Substitutions in a nanobody against a SpoVT-AbrB domain-containing protein

The target was a SpoVT-AbrB domain-containing protein from Bacillales.

Target sequence: MQSVYKCKNFTKTGKVLLPSPWRKKFDLLPGRLADLEFEDEDKKILIRKADPKSTENKRLVSDNGSIHIPMELRNLLDLKDQEEYCLFIDEQAKQFILQIMPGKTG

Starting nanobody, numbered sequentially along the chain rather than by an antibody scheme: EVQLVESGGGVVQPGGSLRLSCAASGFTFSLYPLYWYRQAAGIERELIASIDTDGYTEYVDSVKGRFTISRDNSENTMYLQMNSLRAEDTGLYYCTANDLLRRRLGLPPKKYWGQGTLVTVSS

Predicted structure:
Amino acid sequence: MQSVYKCKNFTKTGKVLLPSPWRKKFDLLPGRLADLEFEDEDKKILIRKADPKSTENKRLVSDNGSIHIPMELRNLLDLKDQEEYCLFIDEQAKQFILQIMPGKTG
Amino acid sequence: EVQLVESGGGVVQPGGSLRLSCAASGFTFSLYPLYWYRQAAGIERELIASIDTDGYTEYVDSVKGRFTISRDNSENTMYLQMNSLRAEDTGLYYCTANDLLRRRLGLPPKKYWGQGTLVTVSS
Repeated sequence: MQSVYKCKNFTKTGKVLLPSPWRKKFDLLPGRLADLEFEDEDKKILIRKADPKSTENKRLVSDNGSIHIPMELRNLLDLKDQEEYCLFIDEQAKQFILQIMPGKTG
Repeated sequence: EVQLVESGGGVVQPGGSLRLSCAASGFTFSLYPLYWYRQAAGIERELIASIDTDGYTEYVDSVKGRFTISRDNSENTMYLQMNSLRAEDTGLYYCTANDLLRRRLGLPPKKYWGQGTLVTVSS
């Protein structure tokens, strides 16, 4: 991981904004397809330019630069409790990393 | 075993409409995201529409506003309503189902494909 951009609770819409400078560098412009790859070891989702030959989940980048995290992937993360995610920027791999972090609990 | 069977293809004039169906068996239909792809002659298959398990849909720009994907989990069937058809929509249309749950085993998702149904848009 290169750097953390922002941490927040998952919204009910499942949308995540991809920050503009890196979104452009990674060729994740509006209307382009992204691959969303779940990595079970660290409970994270890798978000990068789609490879047409991959079997990963394909999502469109919206006009405002957000991407929908499908319910199927949110279920794989086992998000049943109040958990936060952090969005990381991996410039070397030209990808965003969405990683689940335990939320604040008493 | 997994089966996906497309139907509803045919010959139609520009501006016309067709409704494609994809009948599925051999898996728990409601747990799978579903996609429509199309392939014109000499071109790689292209994703044109998707529908998630909760009904969320996405469309590529070339079909947005003209095509509507839907699913009926009680009938194990996905549909593609195609309106305002154009000559460039001619091609083989495939439905797919994507087994993302394989990621819990550390394996890439597996995508199942139908055999395709032909849509020809000609005057």

Every gain, loss and neutral effect reported here, like every structure, was a computational estimate rather than a measurement.

1. The takeaway for D52Y/D54I was that predicted binding deteriorated sharply. In the binder's CDR2, Asp52 had formed a salt bridge with target Arg59, despite lying near the like-charged target Glu72, while Asp54 only grazed target Met71 and Arg74. The mutant could not be placed reliably on the target. Exchanging two acids for bulky, uncharged side chains may have suited this charged patch poorly. The starting design remained the baseline.

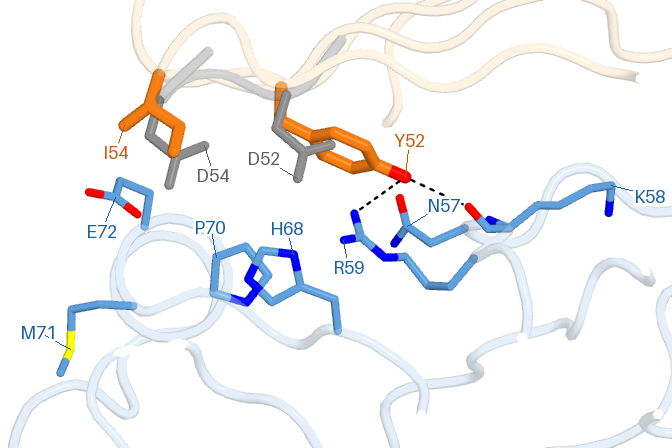
D52Y/D54I is shown near target Arg59, Met71 and Glu72, with old side chains gray, new ones orange and target residues blue. Only one of the repeated predictions is pictured each time, with dashes for its possible hydrogen bonds; the text counts only contacts that most of the models share.

2. S50F/D52G, in CDR2, was predicted to leave the binder about as potent at binding as the baseline. Phe50 lay against target Arg59, to which Ser50 had hydrogen-bonded. Gly52 made no lasting contact, and the salt bridges from binder Asp52 and Glu58 to that arginine both disappeared. The aromatic contact may have offset those losses. The pair was not kept.

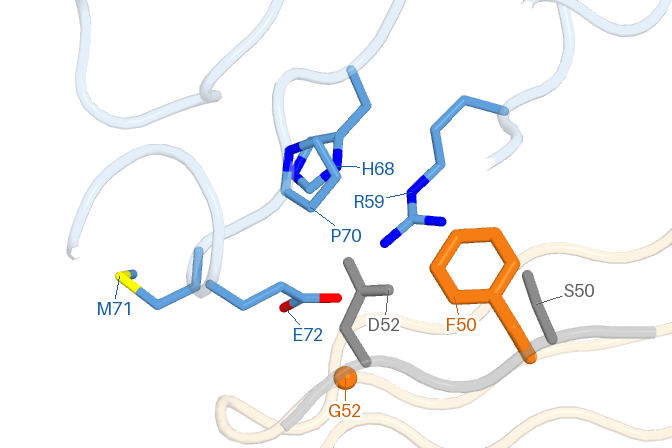
S50F/D52G is shown with target Arg59, His68 and Glu72.

3. For binding to the target, D52T/R103A was computed to be strongly unfavorable. It removed the binder's Asp52 bridge to target Arg59 along with CDR3 Arg103, which had rested on target Glu37 and Phe38 and paired with target Glu37 and Glu56. No dependable complex emerged, possibly because two separate charged attachments were lost at once.

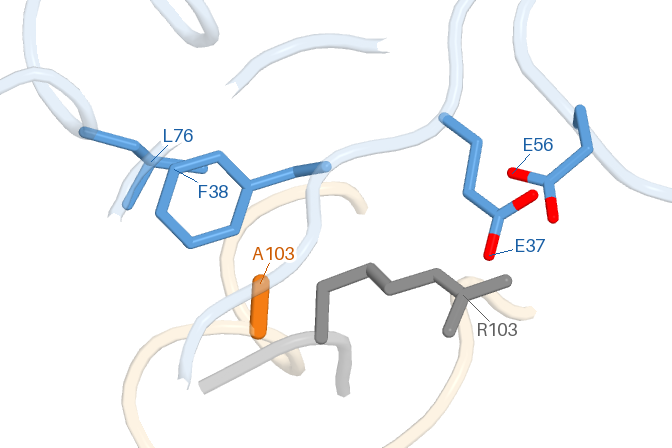
R103A is shown with target Glu37, Phe38 and Glu56.

4. Our calculations indicated that Y35R/D52W/E58I heavily disfavored complex formation. CDR1 Tyr35 had hydrogen-bonded to target Asn57, while CDR2 Asp52 and Glu58 both paired with target Arg59. The mutant's placement was uncertain, but removing two acids and adding an arginine plausibly made a poor match for the target's basic Lys58 and Arg59.

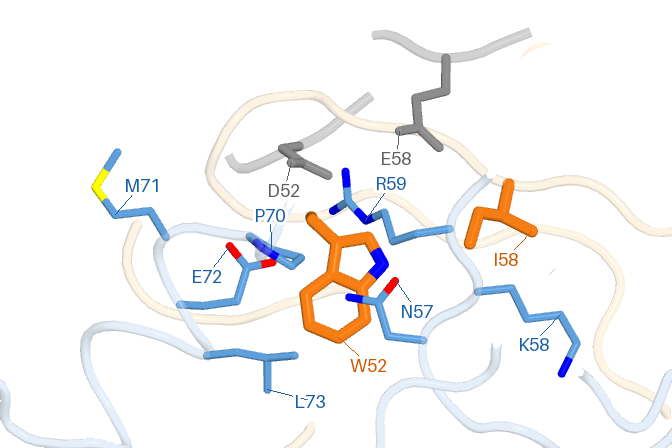
D52W and E58I are shown with target Asn57, Lys58 and Arg59.

5. For D52W/Y56T/R103Y, the upshot was a steep fall in predicted binding. The substitutions removed the charges behind the salt bridges of binder Asp52 and Arg103, as well as the CDR2 Tyr56 ring that had leaned on target His68. With no trustworthy model of the complex, the loss could not be assigned to any one of them.

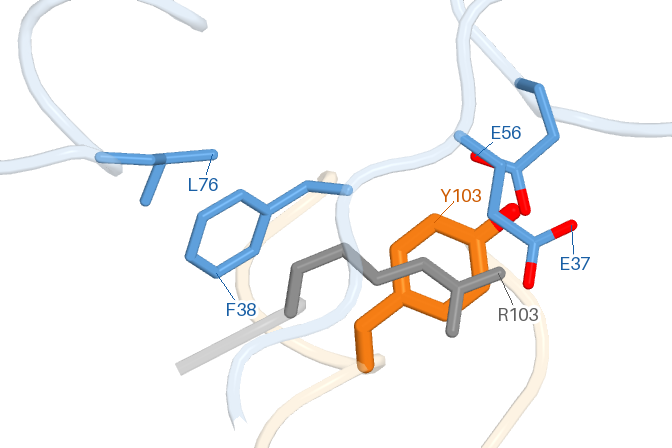
R103Y is shown near target Glu37, Phe38 and Glu56, with the mutant overlaid on the earlier design's pose.

6. K111F was predicted to render the binder more potent at binding. In CDR3, Lys111 had only brushed target Thr55, whereas Phe111 settled against target Thr55 and Lys58. The ring probably offered a broader packing surface without placing a positive charge near that lysine. Elsewhere, binder Val60 met target Leu60 and binder Asn98 hydrogen-bonded to target Asn57, although binder Asp61 approached the like-charged target Asp63. This mutant became the baseline.

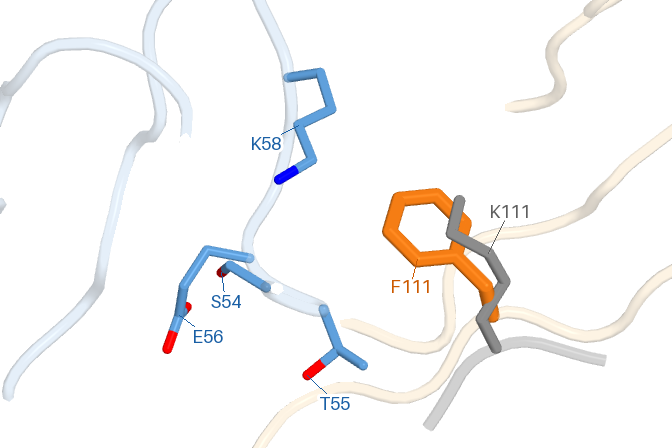
K111F is shown with target Thr55 and Lys58.

7. R103K had essentially no effect on modelled binding to the target. CDR3 Lys103 preserved the salt bridge to target Glu56 and the contact with target Phe38, giving up target Glu37 but hydrogen-bonding to the Phe38 backbone. The Glu37 bridge therefore appeared dispensable when the other attachments held. The baseline kept Arg103.

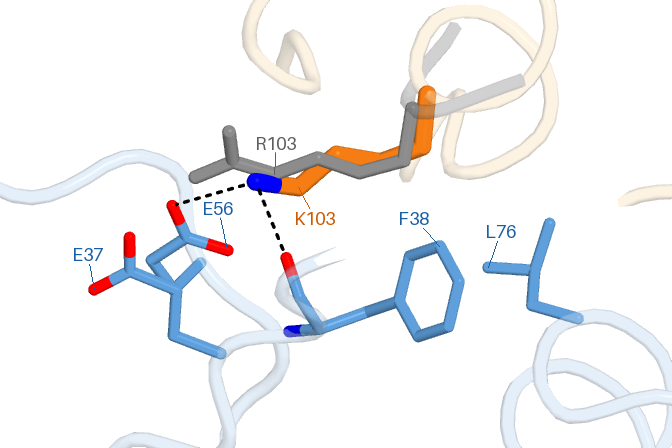
R103K is shown with target Glu37, Phe38 and Glu56.

8. According to our calculations, R104N/F111K strongly disfavored the complex. CDR3 Arg104 had paired with target Asp40, hydrogen-bonded to the backbone of target Asn75 and Leu76, and lain against Leu76. The mutant, which also lacked the Phe111 ring, found no convincing orientation. Since the starting design had formed a modelled interface with Lys111, the shorter, neutral Asn104 probably contributed.

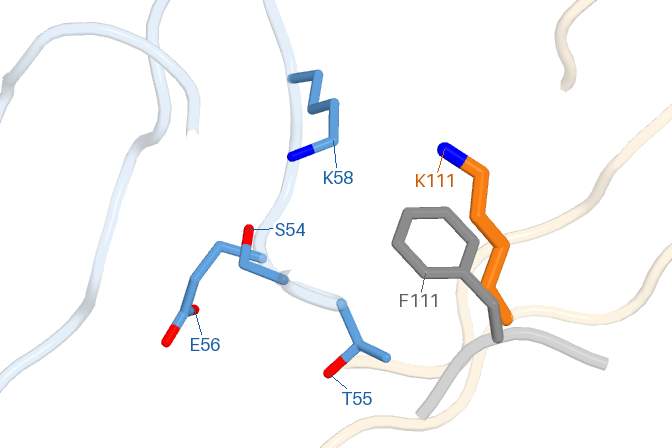
F111K is shown with target Thr55 and Lys58.

9. The takeaway for S50F alone was weaker predicted binding. CDR2 Phe50 pressed against target Arg59, which Ser50 scarcely reached in this baseline. Binder Asp52 gained a hydrogen bond to the backbone of target Met71, but target Glu72 lost its packing with binder Pro33 and its bond to the backbone of binder Thr53. The ring may have displaced its neighbors, with Gly52 perhaps having made room for it in mutant 2.

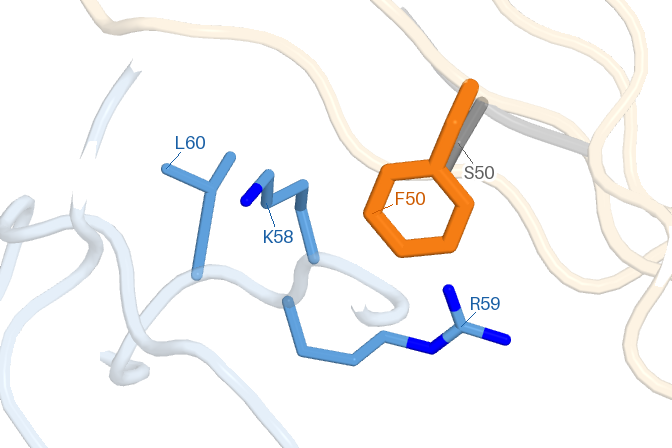
S50F is shown with target Lys58, Arg59 and Leu60.

10. P33N/R103Y was expected to make the binder more potent at binding than the baseline. CDR1 Asn33 hydrogen-bonded to target Glu72, where proline had packed. CDR3 Tyr103 replaced arginine's salt bridges with hydrogen bonds to target Glu56 and the Phe38 backbone, and nestled among target Phe38, Leu73 and Leu76. A ring with a polar tip seemed suited to that mixed surface, though neither substitution was tested alone. Both were carried forward, despite binder Glu58 releasing target Arg59 and binder Thr53 losing its backbone bond to target Glu72.

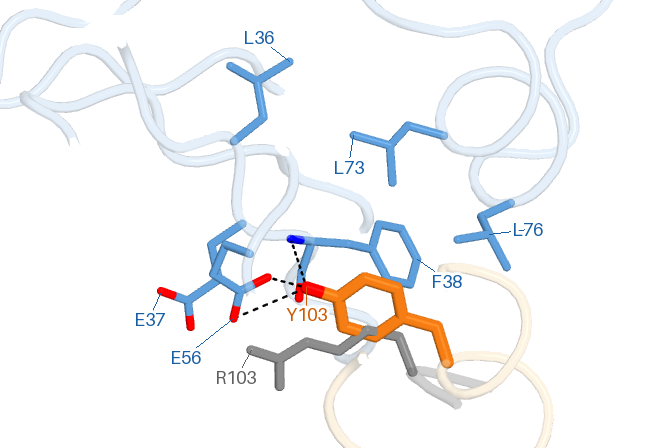
R103Y is shown with target Phe38, Glu56, Leu73 and Leu76.

11. Against this target, P109L was predicted to be highly unfavorable. Local contacts did not explain it: CDR3 Leu109 retained both the backbone hydrogen bond to target Thr55 and the packing against target Glu56. Farther away, binder Asn33 and Thr53 lost their hydrogen bonds to target Glu72, which paired with binder Arg104 instead. Proline's rigidity may have held the loop in a shape that the wider interface depended on.

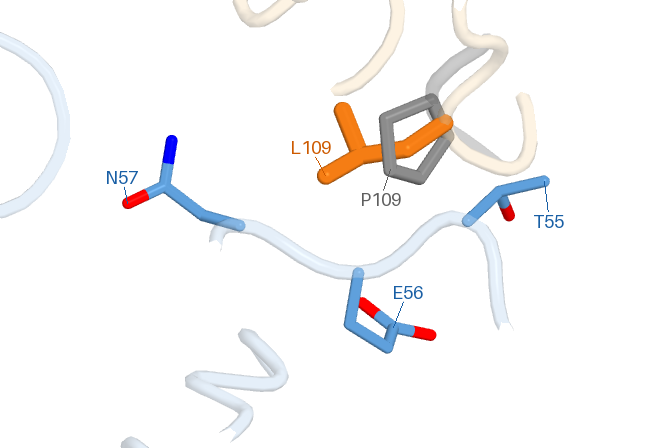
P109L is shown with target Thr55, Glu56 and Asn57.

12. Our calculations indicated that D54L/L100T/P109K greatly hindered complex formation. CDR2 Asp54 had touched target Met71, CDR3 Leu100 had spanned target Asn57, Glu72 and Leu73, and binder Pro109 had engaged target Thr55 and Glu56. The mutant's contacts could not be established. A smaller, polar residue at 100 might have reduced packing, but replacing the proline alone had already been very costly.

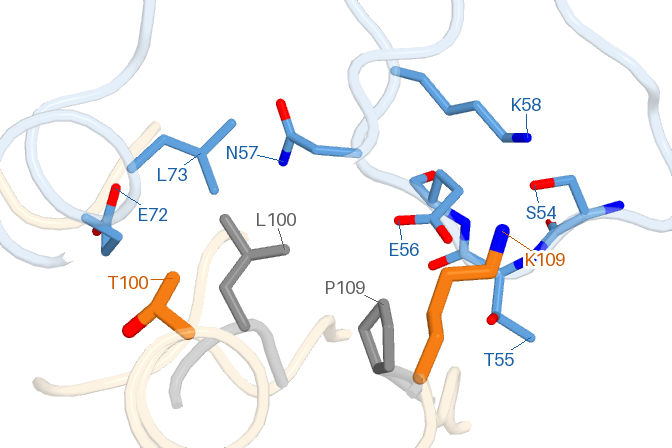
L100T and P109K are shown near target Thr55, Glu56, Asn57 and Glu72, with the mutant overlaid on the earlier design's pose.

13. With N33P/K110R/F111P, the upshot was that predicted binding declined. CDR1 Pro33 traded a hydrogen bond to target Glu72 for packing, and binder Thr53 regained its backbone bond there. In CDR3, Arg110 lost lysine's faint contact with target Thr55, while Pro111 kept that threonine but no longer reached target Lys58. Losing the ring was a plausible cause, though it was not isolated.

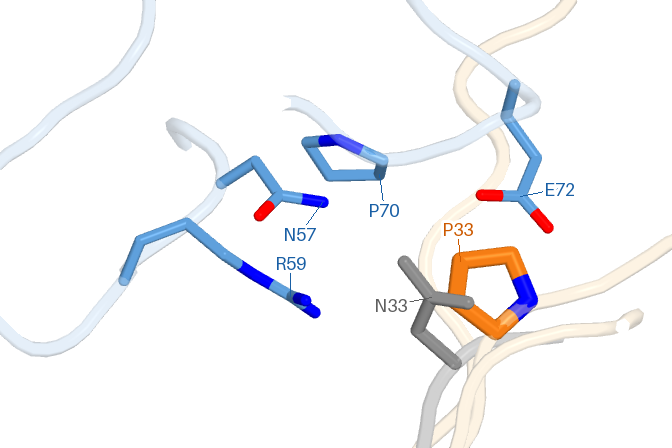
N33P is shown with target Asn57, Arg59 and Glu72.

14. L100P/F111M was predicted to render the binder less potent at binding. Both CDR3 positions covered less of the target: Pro100 retained target Glu72 but not Asn57 or Leu73, and Met111 retained target Thr55 but not Lys58. Binder Tyr35 also lost its hydrogen bond to target Asn57. Nonpolar character alone seemed insufficient, suggesting that shape and reach mattered too.

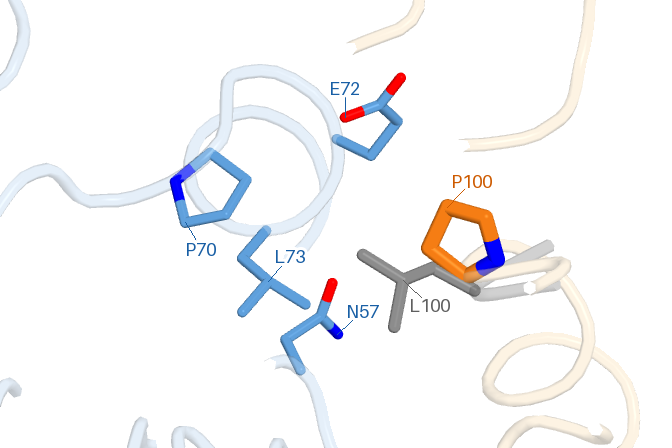
L100P is shown with target Asn57, Glu72 and Leu73.

15. For target binding, Y32F/N33P/K110E was computed to be favorable. In CDR1, neither aromatic residue at 32 made a persistent contact, and Pro33 packed against target Glu72 in place of asparagine's hydrogen bond. CDR3 Glu110, like the lysine before it, merely skimmed target Thr55. Binder Glu58 recovered its salt bridge with target Arg59, while binder Tyr103 slipped off target Leu73. That bridge may have helped, but the substituted residues' own contacts did not explain the gain. All three entered the baseline.

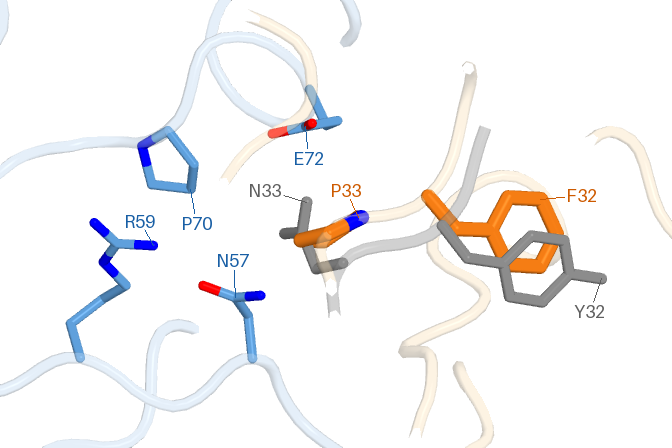
Y32F and N33P are shown with target Arg59, Pro70 and Glu72.

16. In our calculations, E110R/F111E disfavored association with the target. CDR3 position 110 stayed at the fringe of target Thr55, and Glu111 touched that threonine without reproducing phenylalanine's contact with target Lys58. Binder Tyr35 lost its hydrogen bond to the backbone of the same lysine. The new acid formed no salt bridge, suggesting that this site rewarded packing more than an opposite charge.

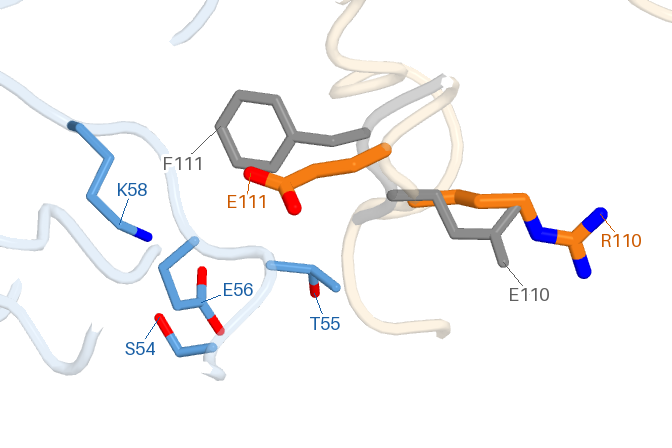
E110R/F111E is shown with target Thr55, Glu56 and Lys58.

17. The takeaway for D52S/D54K was a large drop in predicted binding. In CDR2, Ser52 made no stable contact to replace the salt bridge with target Arg59, and Lys54 lay against target Met71, which aspartate had hardly touched. Removing two negative charges and adding a positive one near target Arg59 and Arg74 probably spoiled the electrostatic match.

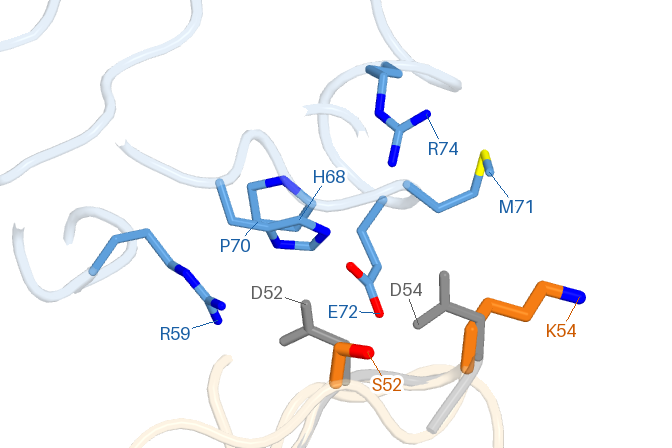
D52S/D54K is shown with target Arg59, Met71 and Arg74.

18. E58L/F111T was expected to leave the binder far less potent at binding. CDR2 Leu58 still touched target Leu60, but its side chain could neither hydrogen-bond to that backbone nor pair with target Arg59. Binder Asp52 lost its bridge to the arginine as well. In CDR3, Thr111 only grazed target Thr55, and Asn98 lost its bond to that residue's backbone. New packing elsewhere apparently could not offset losses in both loops.

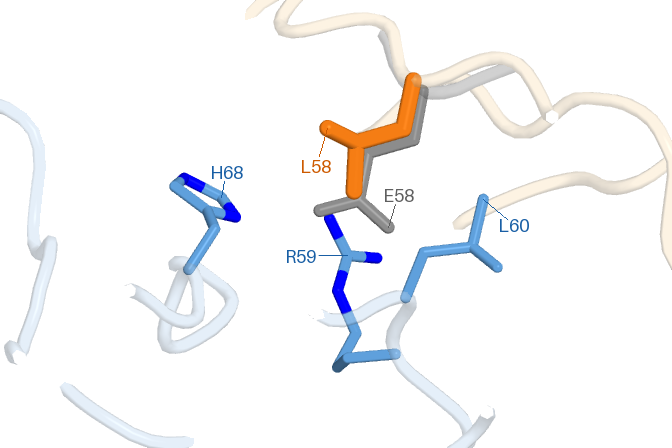
E58L is shown with target Arg59, Leu60 and His68.

19. Toward the target, L31I/P33T/F111K was predicted to be very unfavorable. In CDR1, Ile31 stayed as marginal to target Glu72 as leucine had been, while Thr33 replaced proline's packing there with hydrogen bonds. CDR3 Lys111 bonded to the backbone of target Thr55 but gave up target Lys58. Binder Tyr35 lost its bond to the Lys58 backbone, and binder Val60 left target Leu60. These losses may have outweighed the new contacts, and the baseline stood.

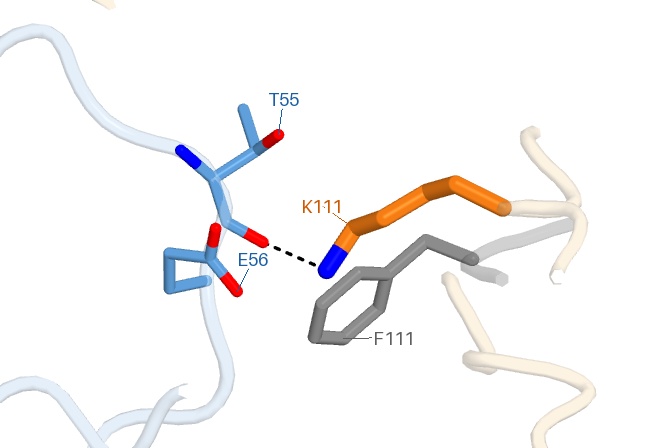
F111K is shown near target Thr55 and Glu56, with the old binder overlaid on the new pose.

The best design was mutant 15, which differed from the start by Y32F/R103Y/K110E/K111F. It was predicted to bind far better than the start, with a confidently modelled interface.

Final sequence: EVQLVESGGGVVQPGGSLRLSCAASGFTFSLFPLYWYRQAAGIERELIASIDTDGYTEYVDSVKGRFTISRDNSENTMYLQMNSLRAEDTGLYYCTANDLLRYRLGLPPEFYWGQGTLVTVSS

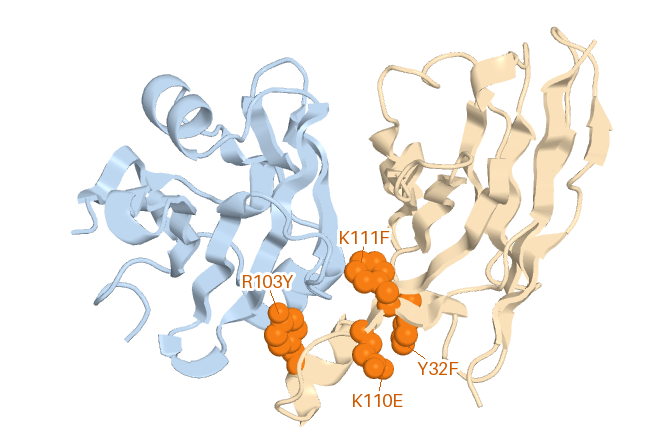
The whole final complex is shown with the target pale blue, the binder pale orange and the side chains that differ from the start as orange spheres.

The predictions favored a binder that engaged the target's Thr55 to Leu60 stretch together with its helix around Glu72. In the binder's CDR3, they favored an aromatic ring at 111 against target Thr55 and Lys58, the only gain traced to a single substitution, along with proline at 109 and leucine at 100. Binder position 103 suited a side chain able to reach both target Phe38 and Glu56, as arginine, lysine and the final tyrosine did. In CDR2, the preference was for acids at 52 and 58 facing target Arg59, with a small residue at 50 while Asp52 was present. Binder Pro33 and Thr53 held target Glu72, and binder Tyr35 and Asn98 hydrogen-bonded to target Asn57 and the nearby backbone.

The predictions argued most directly against leucine at binder position 109 and against Phe50 alongside Asp52. On the less certain evidence of combined substitutions, they also discouraged shortening binder Arg104, replacing Leu100 or Phe111, and stripping acids from CDR2, which was tolerated only in S50F/D52G.